# Nanobody variants against a halobacterial Fido domain-containing protein

Target, a Fido domain-containing protein from Halobacteria (possibly a single domain of it): MSDELPTAKEILATHELVEEHWDLKYRGTRVAAPRLKFKRLLRRVSESEPVYPRAAALLREIATEHYFEDGNKRTAWLTMRDYLDRHGEKPADTGETAVQVMKRIRRFDTEELAIWLVTGDLDHDKLEP

Starting nanobody (VHH): DVQLVESGGGLVQAGGSLRLSCAASGFTGNGDDMYWGRQAPGKGREWVSGISHDGSRTYYADSVKGRFTISRDNAKNTLYLQMNNLKPEDTALYYCARIESSSMPTIYWGQGTQVTVSS

The site is mostly helical. One stretch of the target, from K9 to W22, presents A13, E16, L17, E20 and H21. Another contributes W77, L78, R81, D82 and D85, and a nearby patch runs from loop residues T94 and G95 to helical A98, V99 and M102. The nanobody meets this surface with all three CDRs and part of its framework. Numbering is sequential along each chain and follows no antibody scheme.

None of these nanobodies has been made or assayed, so every structure and binding effect is a prediction. Each variant is built on the best design so far, called the incumbent, and compared with it.

## Variant 1: E100D

If E100D were made, binding to the target would probably be unchanged, according to the prediction. In CDR3, E100 only grazes target H21. The shorter aspartate keeps the negative charge, and the residue now makes a backbone hydrogen bond to H21, while binder P105 picks up packing against target L78. Neither addition registers as a benefit, and the starting design remains the incumbent.

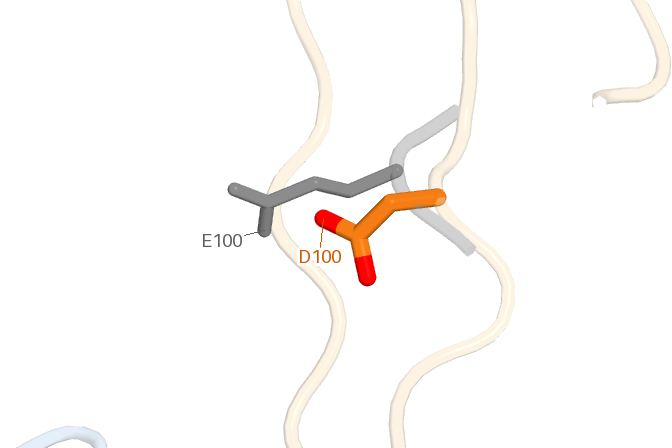
Close-up of E100D, with the old side chain in gray and the new one in orange; target residues are blue in the close-ups, but none is near enough to appear here. The close-ups each come from a single predicted structure, whose polar contacts are dashed; a bond that most other predictions lack is treated as absent in the text.

## Variant 2: M104N

In the computational screen, M104N is predicted to weaken binding. This CDR3 methionine lies against target W77, T94, A98, V99 and M102, a largely nonpolar patch. Asparagine still meets W77, A98 and V99 but no longer reaches T94 or M102. A short polar amide is probably a poor substitute for a long, flexible hydrophobic chain here, since it covers less surface and is costly to remove from water. The incumbent keeps M104.

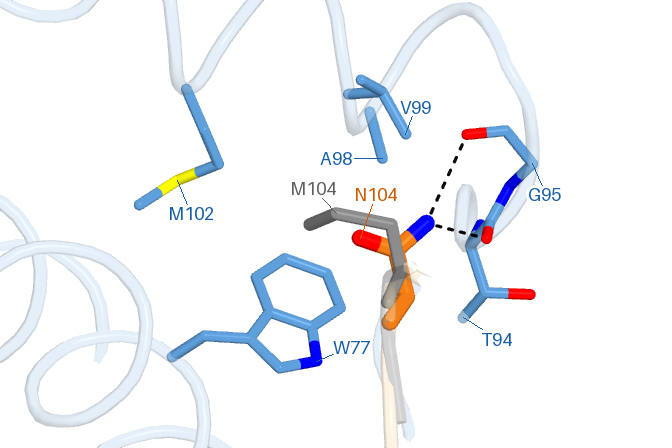
M104N beside target W77, T94, G95, A98, V99 and M102.

## Variant 3: Y59H

Against the target, the Y59H form is predicted to perform on a par with the incumbent. Y59 in CDR2 rests against target E16 and E20 and hydrogen bonds to E16. Histidine retains only the E20 contact, and elsewhere binder E46 comes to rest on target K9. The bond to E16 therefore seems dispensable, at least while a ring still occupies the position. The mutation is not carried forward.

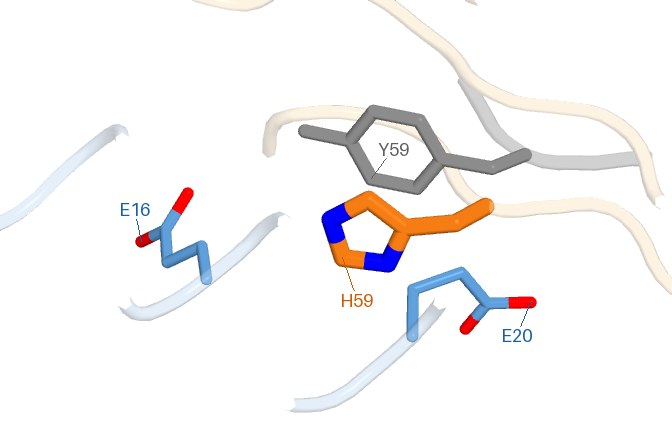
Y59H with target E16 and E20.

## Variant 4: R57Y

The predicted binding outcome for R57Y, relative to the incumbent, is a wash. R57 in CDR2 donates a hydrogen bond to the backbone of target E20, and tyrosine also finds a hydrogen bond to that residue. Binder W47 gains a bond to the backbone of target A13, and binder P105 gains contact with target L78. The positive charge at position 57 appears unnecessary despite the acidic surface nearby, but the exchange brings no advantage, so R57 stays.

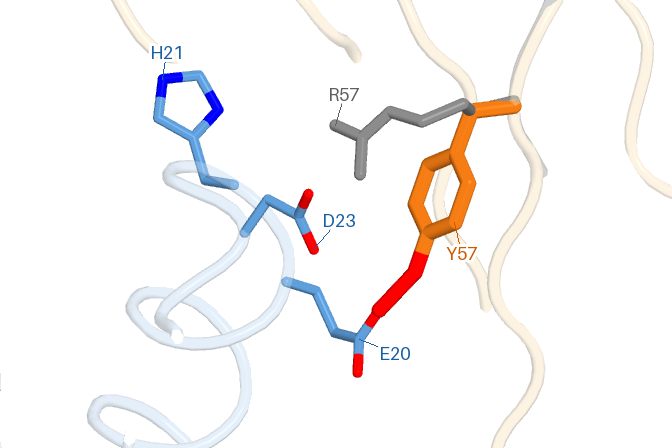
R57Y near target E20, H21 and D23.

## Variant 5: P105I

Set against the incumbent, the P105I variant has inferior computed binding. P105 in CDR3 sits against target W22 and makes a backbone hydrogen bond to target W77. Isoleucine preserves both interactions and adds packing with target R74, W77 and L78, so the contacts do not explain the loss. One possibility is that proline, whose ring restricts the backbone, holds CDR3 in a shape that suits the site. P105 is retained.

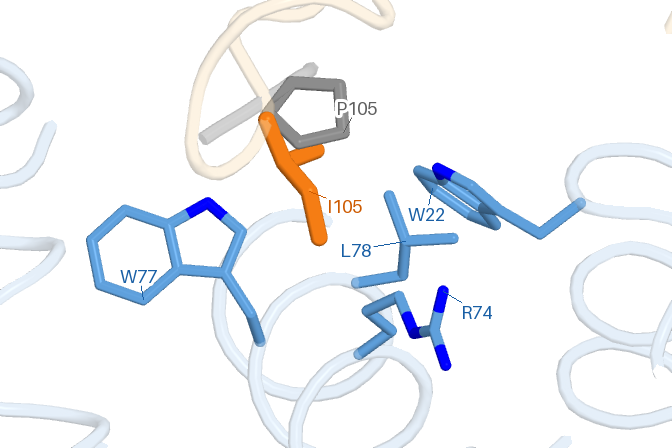
P105I among target W22, R74, W77 and L78.

## Variant 6: I99Y

In the I99Y variant, modelled recognition of the target is poorer than in the incumbent. I99 in CDR3 contacts target L17 and H21. Tyrosine keeps these, reaches target L78 and hydrogen bonds to target W22, but its neighbours pay a price: binder Y35 loses its hydrogen bond to H21, and binder P105 loses contact with W22.

New interactions from binder S101 to target H21 and from P105 to L78 do not rescue the variant. The large ring may be forcing an unfavorable rearrangement of the surrounding interface. The incumbent is unchanged.

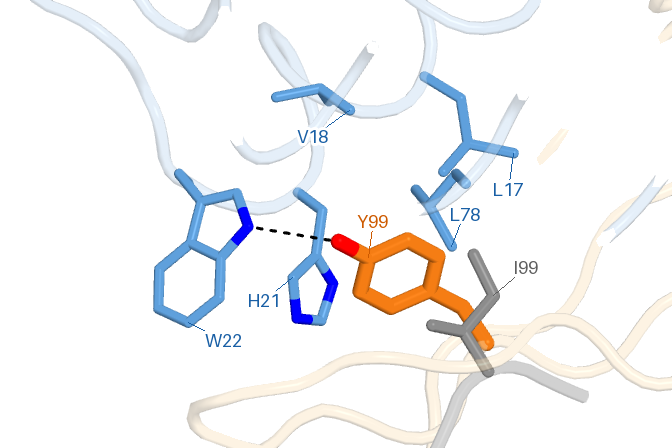
I99Y with target L17, V18, H21, W22 and L78.

## Variant 7: Y35E

If Y35E were made, binding would be expected to suffer severely. Y35 in CDR1 lies against target L17 and hydrogen bonds to target H21. With glutamate, the nanobody cannot be placed reliably on the target, so there are no new contacts to interpret. A plausible cause is that the mutation removes an aromatic surface and puts a carboxylate beside a leucine, which cannot compensate its charge. Y35 stays.

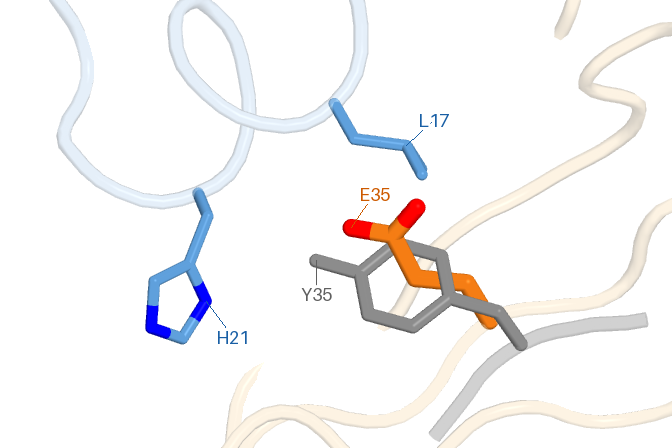
Y35E shown with target L17 and H21.

## Variant 8: T106S

The screen predicts that T106S leaves binding about where it is. T106 in CDR3 both leans on target R81 and hydrogen bonds to it. Serine keeps the hydroxyl but lacks the methyl group, and it makes only glancing contact with R81. Since so little changes when these interactions fade, threonine probably contributes little through them. The mutation is not adopted.

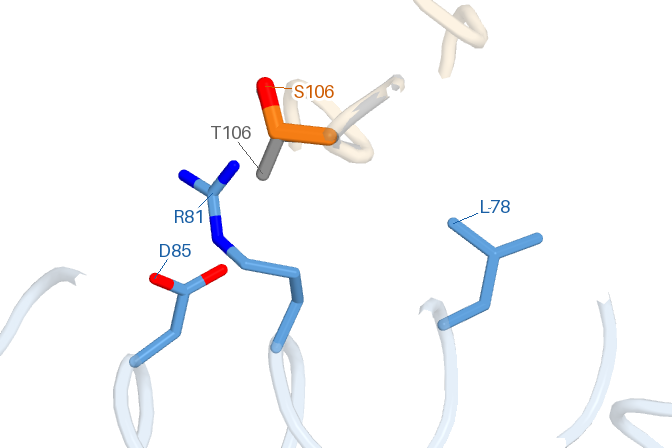
T106S near target L78, R81 and D85.

## Variant 9: Y35K

The Y35K form is predicted to perform worse against the target than the incumbent. Lysine maintains the packing of this CDR1 position on target L17 but lacks the tyrosine's hydrogen bond to target H21. The penalty is smaller than with glutamate, perhaps because the long methylene chain of lysine partly stands in for the ring. It is still a flexible, charged substitute, and the incumbent keeps tyrosine.

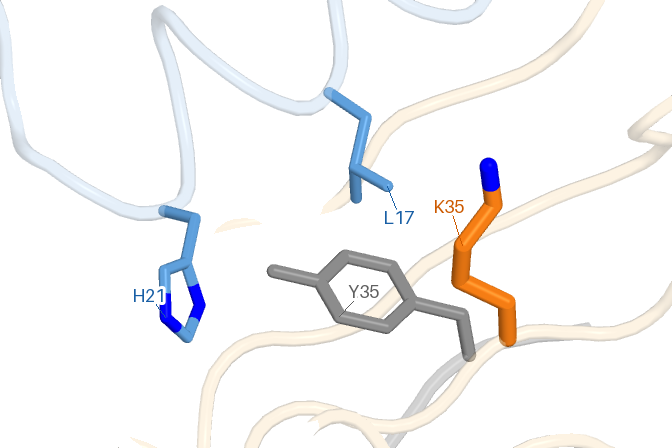
Y35K beside target L17 and H21.

## Variant 10: I99L

With the incumbent as the point of comparison, the computed binding outcome for I99L is a gain. Isoleucine touches target L17 and H21, whereas leucine also reaches target W22 and L78, linking both helical stretches of the site. Elsewhere, binder W47 hydrogen bonds to the backbone of target A13, and binder P105 and I107 settle against target L78 and L17, respectively.

The two side chains are isomers, so the benefit probably comes from shape. Leucine branches one carbon farther from the backbone, which may let it fill the space without the disturbance seen with tyrosine. I99L is carried forward as the new incumbent.

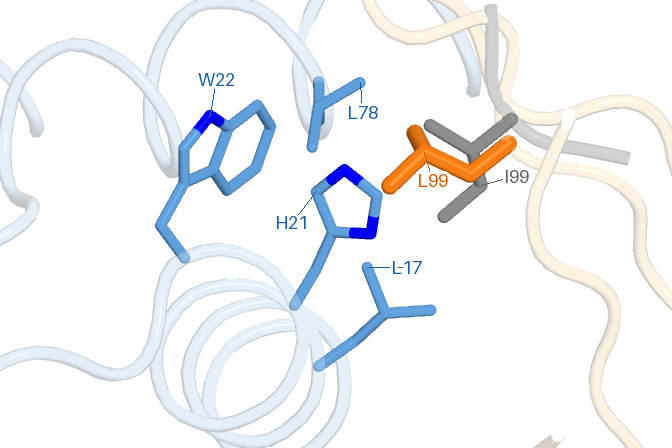
I99L among target L17, H21, W22 and L78.

## Variant 11: S103M

The S103M variant is set against the I99L incumbent, and its predicted binding is superior. S103 in CDR3 scarcely reaches target V99, while methionine packs against it. This plausibly extends the hydrophobic coverage that neighbouring binder M104 already gives the same patch. Binder I107 loses its contacts with target L17 and L78, yet the balance is favorable. The incumbent becomes I99L+S103M.

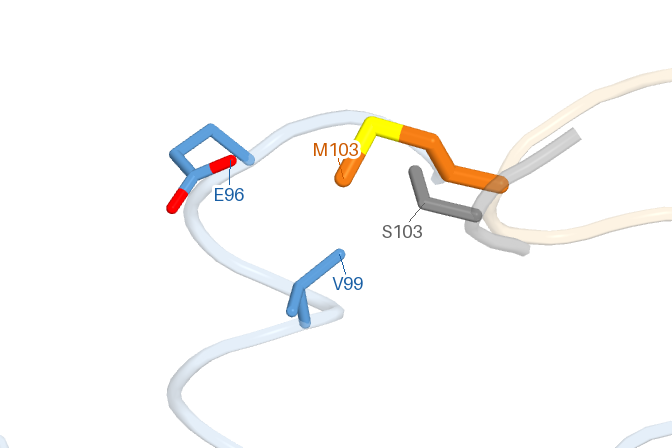
S103M with target E96 and V99.

## Variant 12: Y35S

In the Y35S variant, predicted recognition of the target is far poorer than in the incumbent. Serine offers a hydroxyl, as tyrosine does, but on a much shorter side chain: it makes no hydrogen bond to target H21 and only brushes target L17. Hydrogen bonds from binder W47 to the backbone of target A13 and from binder T106 to target D85 also disappear.

Binder W47, M103 and P105 find extra packing on target E16, E96 and W77, respectively, but this apparently cannot make up for the missing ring in CDR1. The variant is set aside.

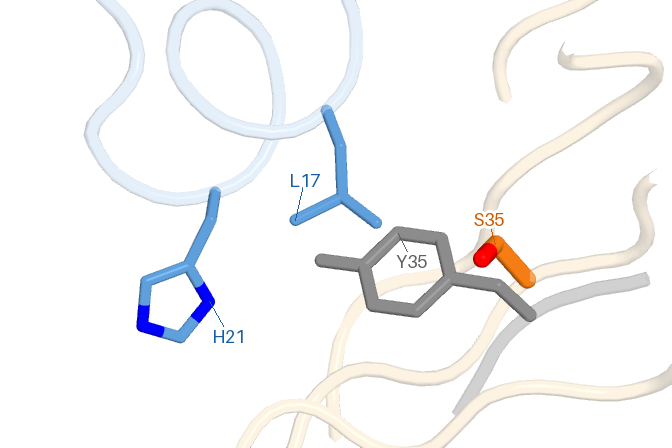
Y35S near target L17 and H21.

## Variant 13: Y59P

If Y59P were made, the prediction is that binding would be compromised. In the incumbent, Y59 rests on target E20, while proline has no consistent contact with the target. Framework residue W47 also loses its packing on target A13 and L17 and its hydrogen bond to the A13 backbone, although binder I107 regains target L78.

Given that histidine is tolerated here, the damage may come from losing a flat aromatic side chain, or from proline distorting the strand and unsettling W47. Y59 is retained.

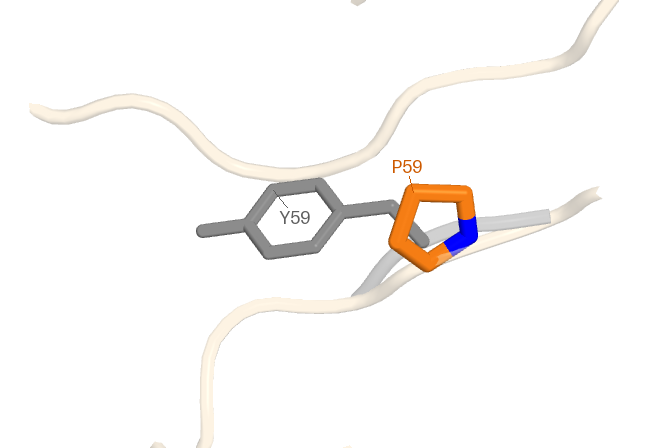
Y59P, with the old binder laid onto the new pose and no target residue near enough to be drawn.

## Variant 14: L99F

In the computational screen, L99F is predicted to weaken binding sharply. In the current incumbent, L99 contacts target H21, W22 and L78, and phenylalanine touches all of these plus target L17. Binder P105 and I107 add packing on target W77 and L78, respectively, and the hydrogen bond from binder T106 moves from target D85 to target R81.

These contacts alone do not account for so large a drop. Together with I99Y, the result suggests that an aromatic ring is too bulky or rigid for this space, however many neighbours it touches. L99 stays.

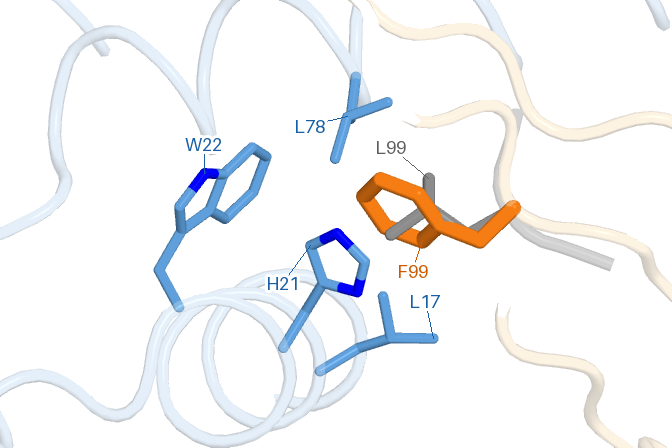
L99F among target L17, H21, W22 and L78.

## Variant 15: T106R

Against the target, the T106R form is computed to perform better than the incumbent. At this stage, T106 in CDR3 lies against target R81 and hydrogen bonds to target D85. Arginine keeps the R81 packing and forms a salt bridge with D85.

This brings a positive charge close to R81, but arginines can stack against one another, particularly with a carboxylate nearby. The salt bridge probably outweighs the repulsion. The incumbent becomes I99L+S103M+T106R.

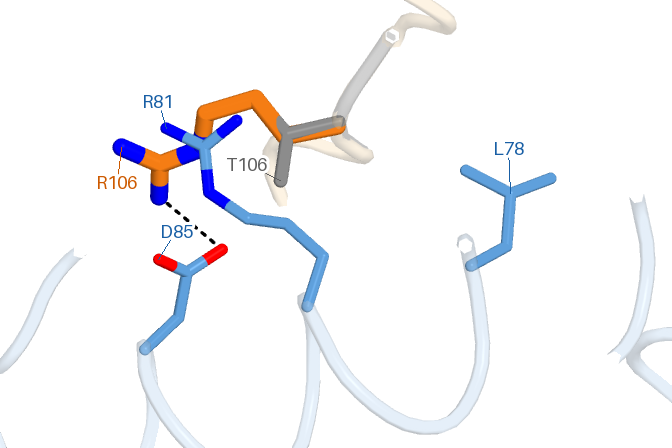
T106R with target L78, R81 and D85.

## Variant 16: Y35V

The predicted binding outcome for Y35V, compared with the incumbent, is a large loss. In this incumbent, Y35 of CDR1 packs against target L17 without a hydrogen bond to target H21. Valine is hydrophobic but short, and it hardly reaches L17. With no hydrogen bond to lose, the result points to the reach and broad surface of the ring as the likely value of tyrosine. The mutation is not kept.

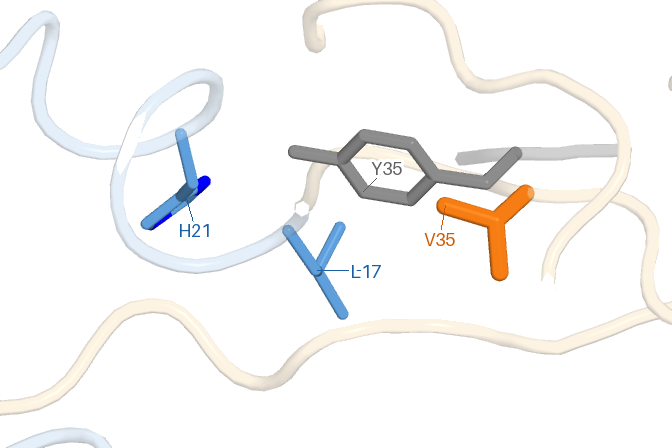
Y35V beside target L17 and H21.

## Final design: I99L+S103M+T106R

The best design of the series carries three CDR3 mutations. Its predicted binding is far better than that of the start, and its interface is modelled with confidence.

Final nanobody: DVQLVESGGGLVQAGGSLRLSCAASGFTGNGDDMYWGRQAPGKGREWVSGISHDGSRTYYADSVKGRFTISRDNAKNTLYLQMNNLKPEDTALYYCARLESSMMPRIYWGQGTQVTVSS

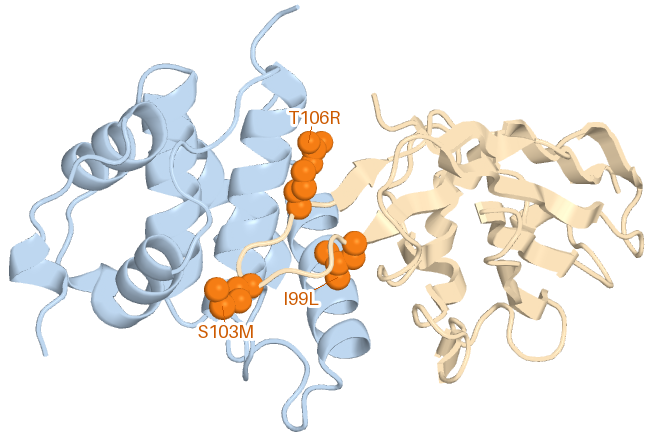
The whole final complex, with the target in pale blue, the binder in pale orange and the side chains that differ from the start as orange spheres.

## What this target wants from a binder

The predictions favor well-fitted nonpolar packing around target L17, H21, W22 and L78. At binder position 35, they favor tyrosine over every replacement tried: lysine, which still reaches L17, is plainly worse, and glutamate, serine and valine are far worse. Position 99 does best with leucine, ahead of isoleucine, and fares badly with tyrosine or phenylalanine. At position 105, proline is preferred to isoleucine, possibly for its control of the loop.

Around target V99, the predictions favor long hydrophobic side chains, with methionine ahead of serine at binder position 103 and ahead of asparagine at 104. At position 106, they favor an arginine that can pair with target D85. Binder D33, R45, W47, I107 and W109 also touch the target in the final model, but no variant tests them directly.

Binder positions 57, 59 and 100 allow some freedom, accepting tyrosine, histidine and aspartate, respectively, with little predicted change. The changes to avoid are small or charged residues at 35, aromatic rings at 99, a short polar residue at 104, introducing proline at 59 and replacing it with isoleucine at 105. Extra contacts alone are a poor guide, since P105I and L99F each touch more of the target yet are predicted to bind less well.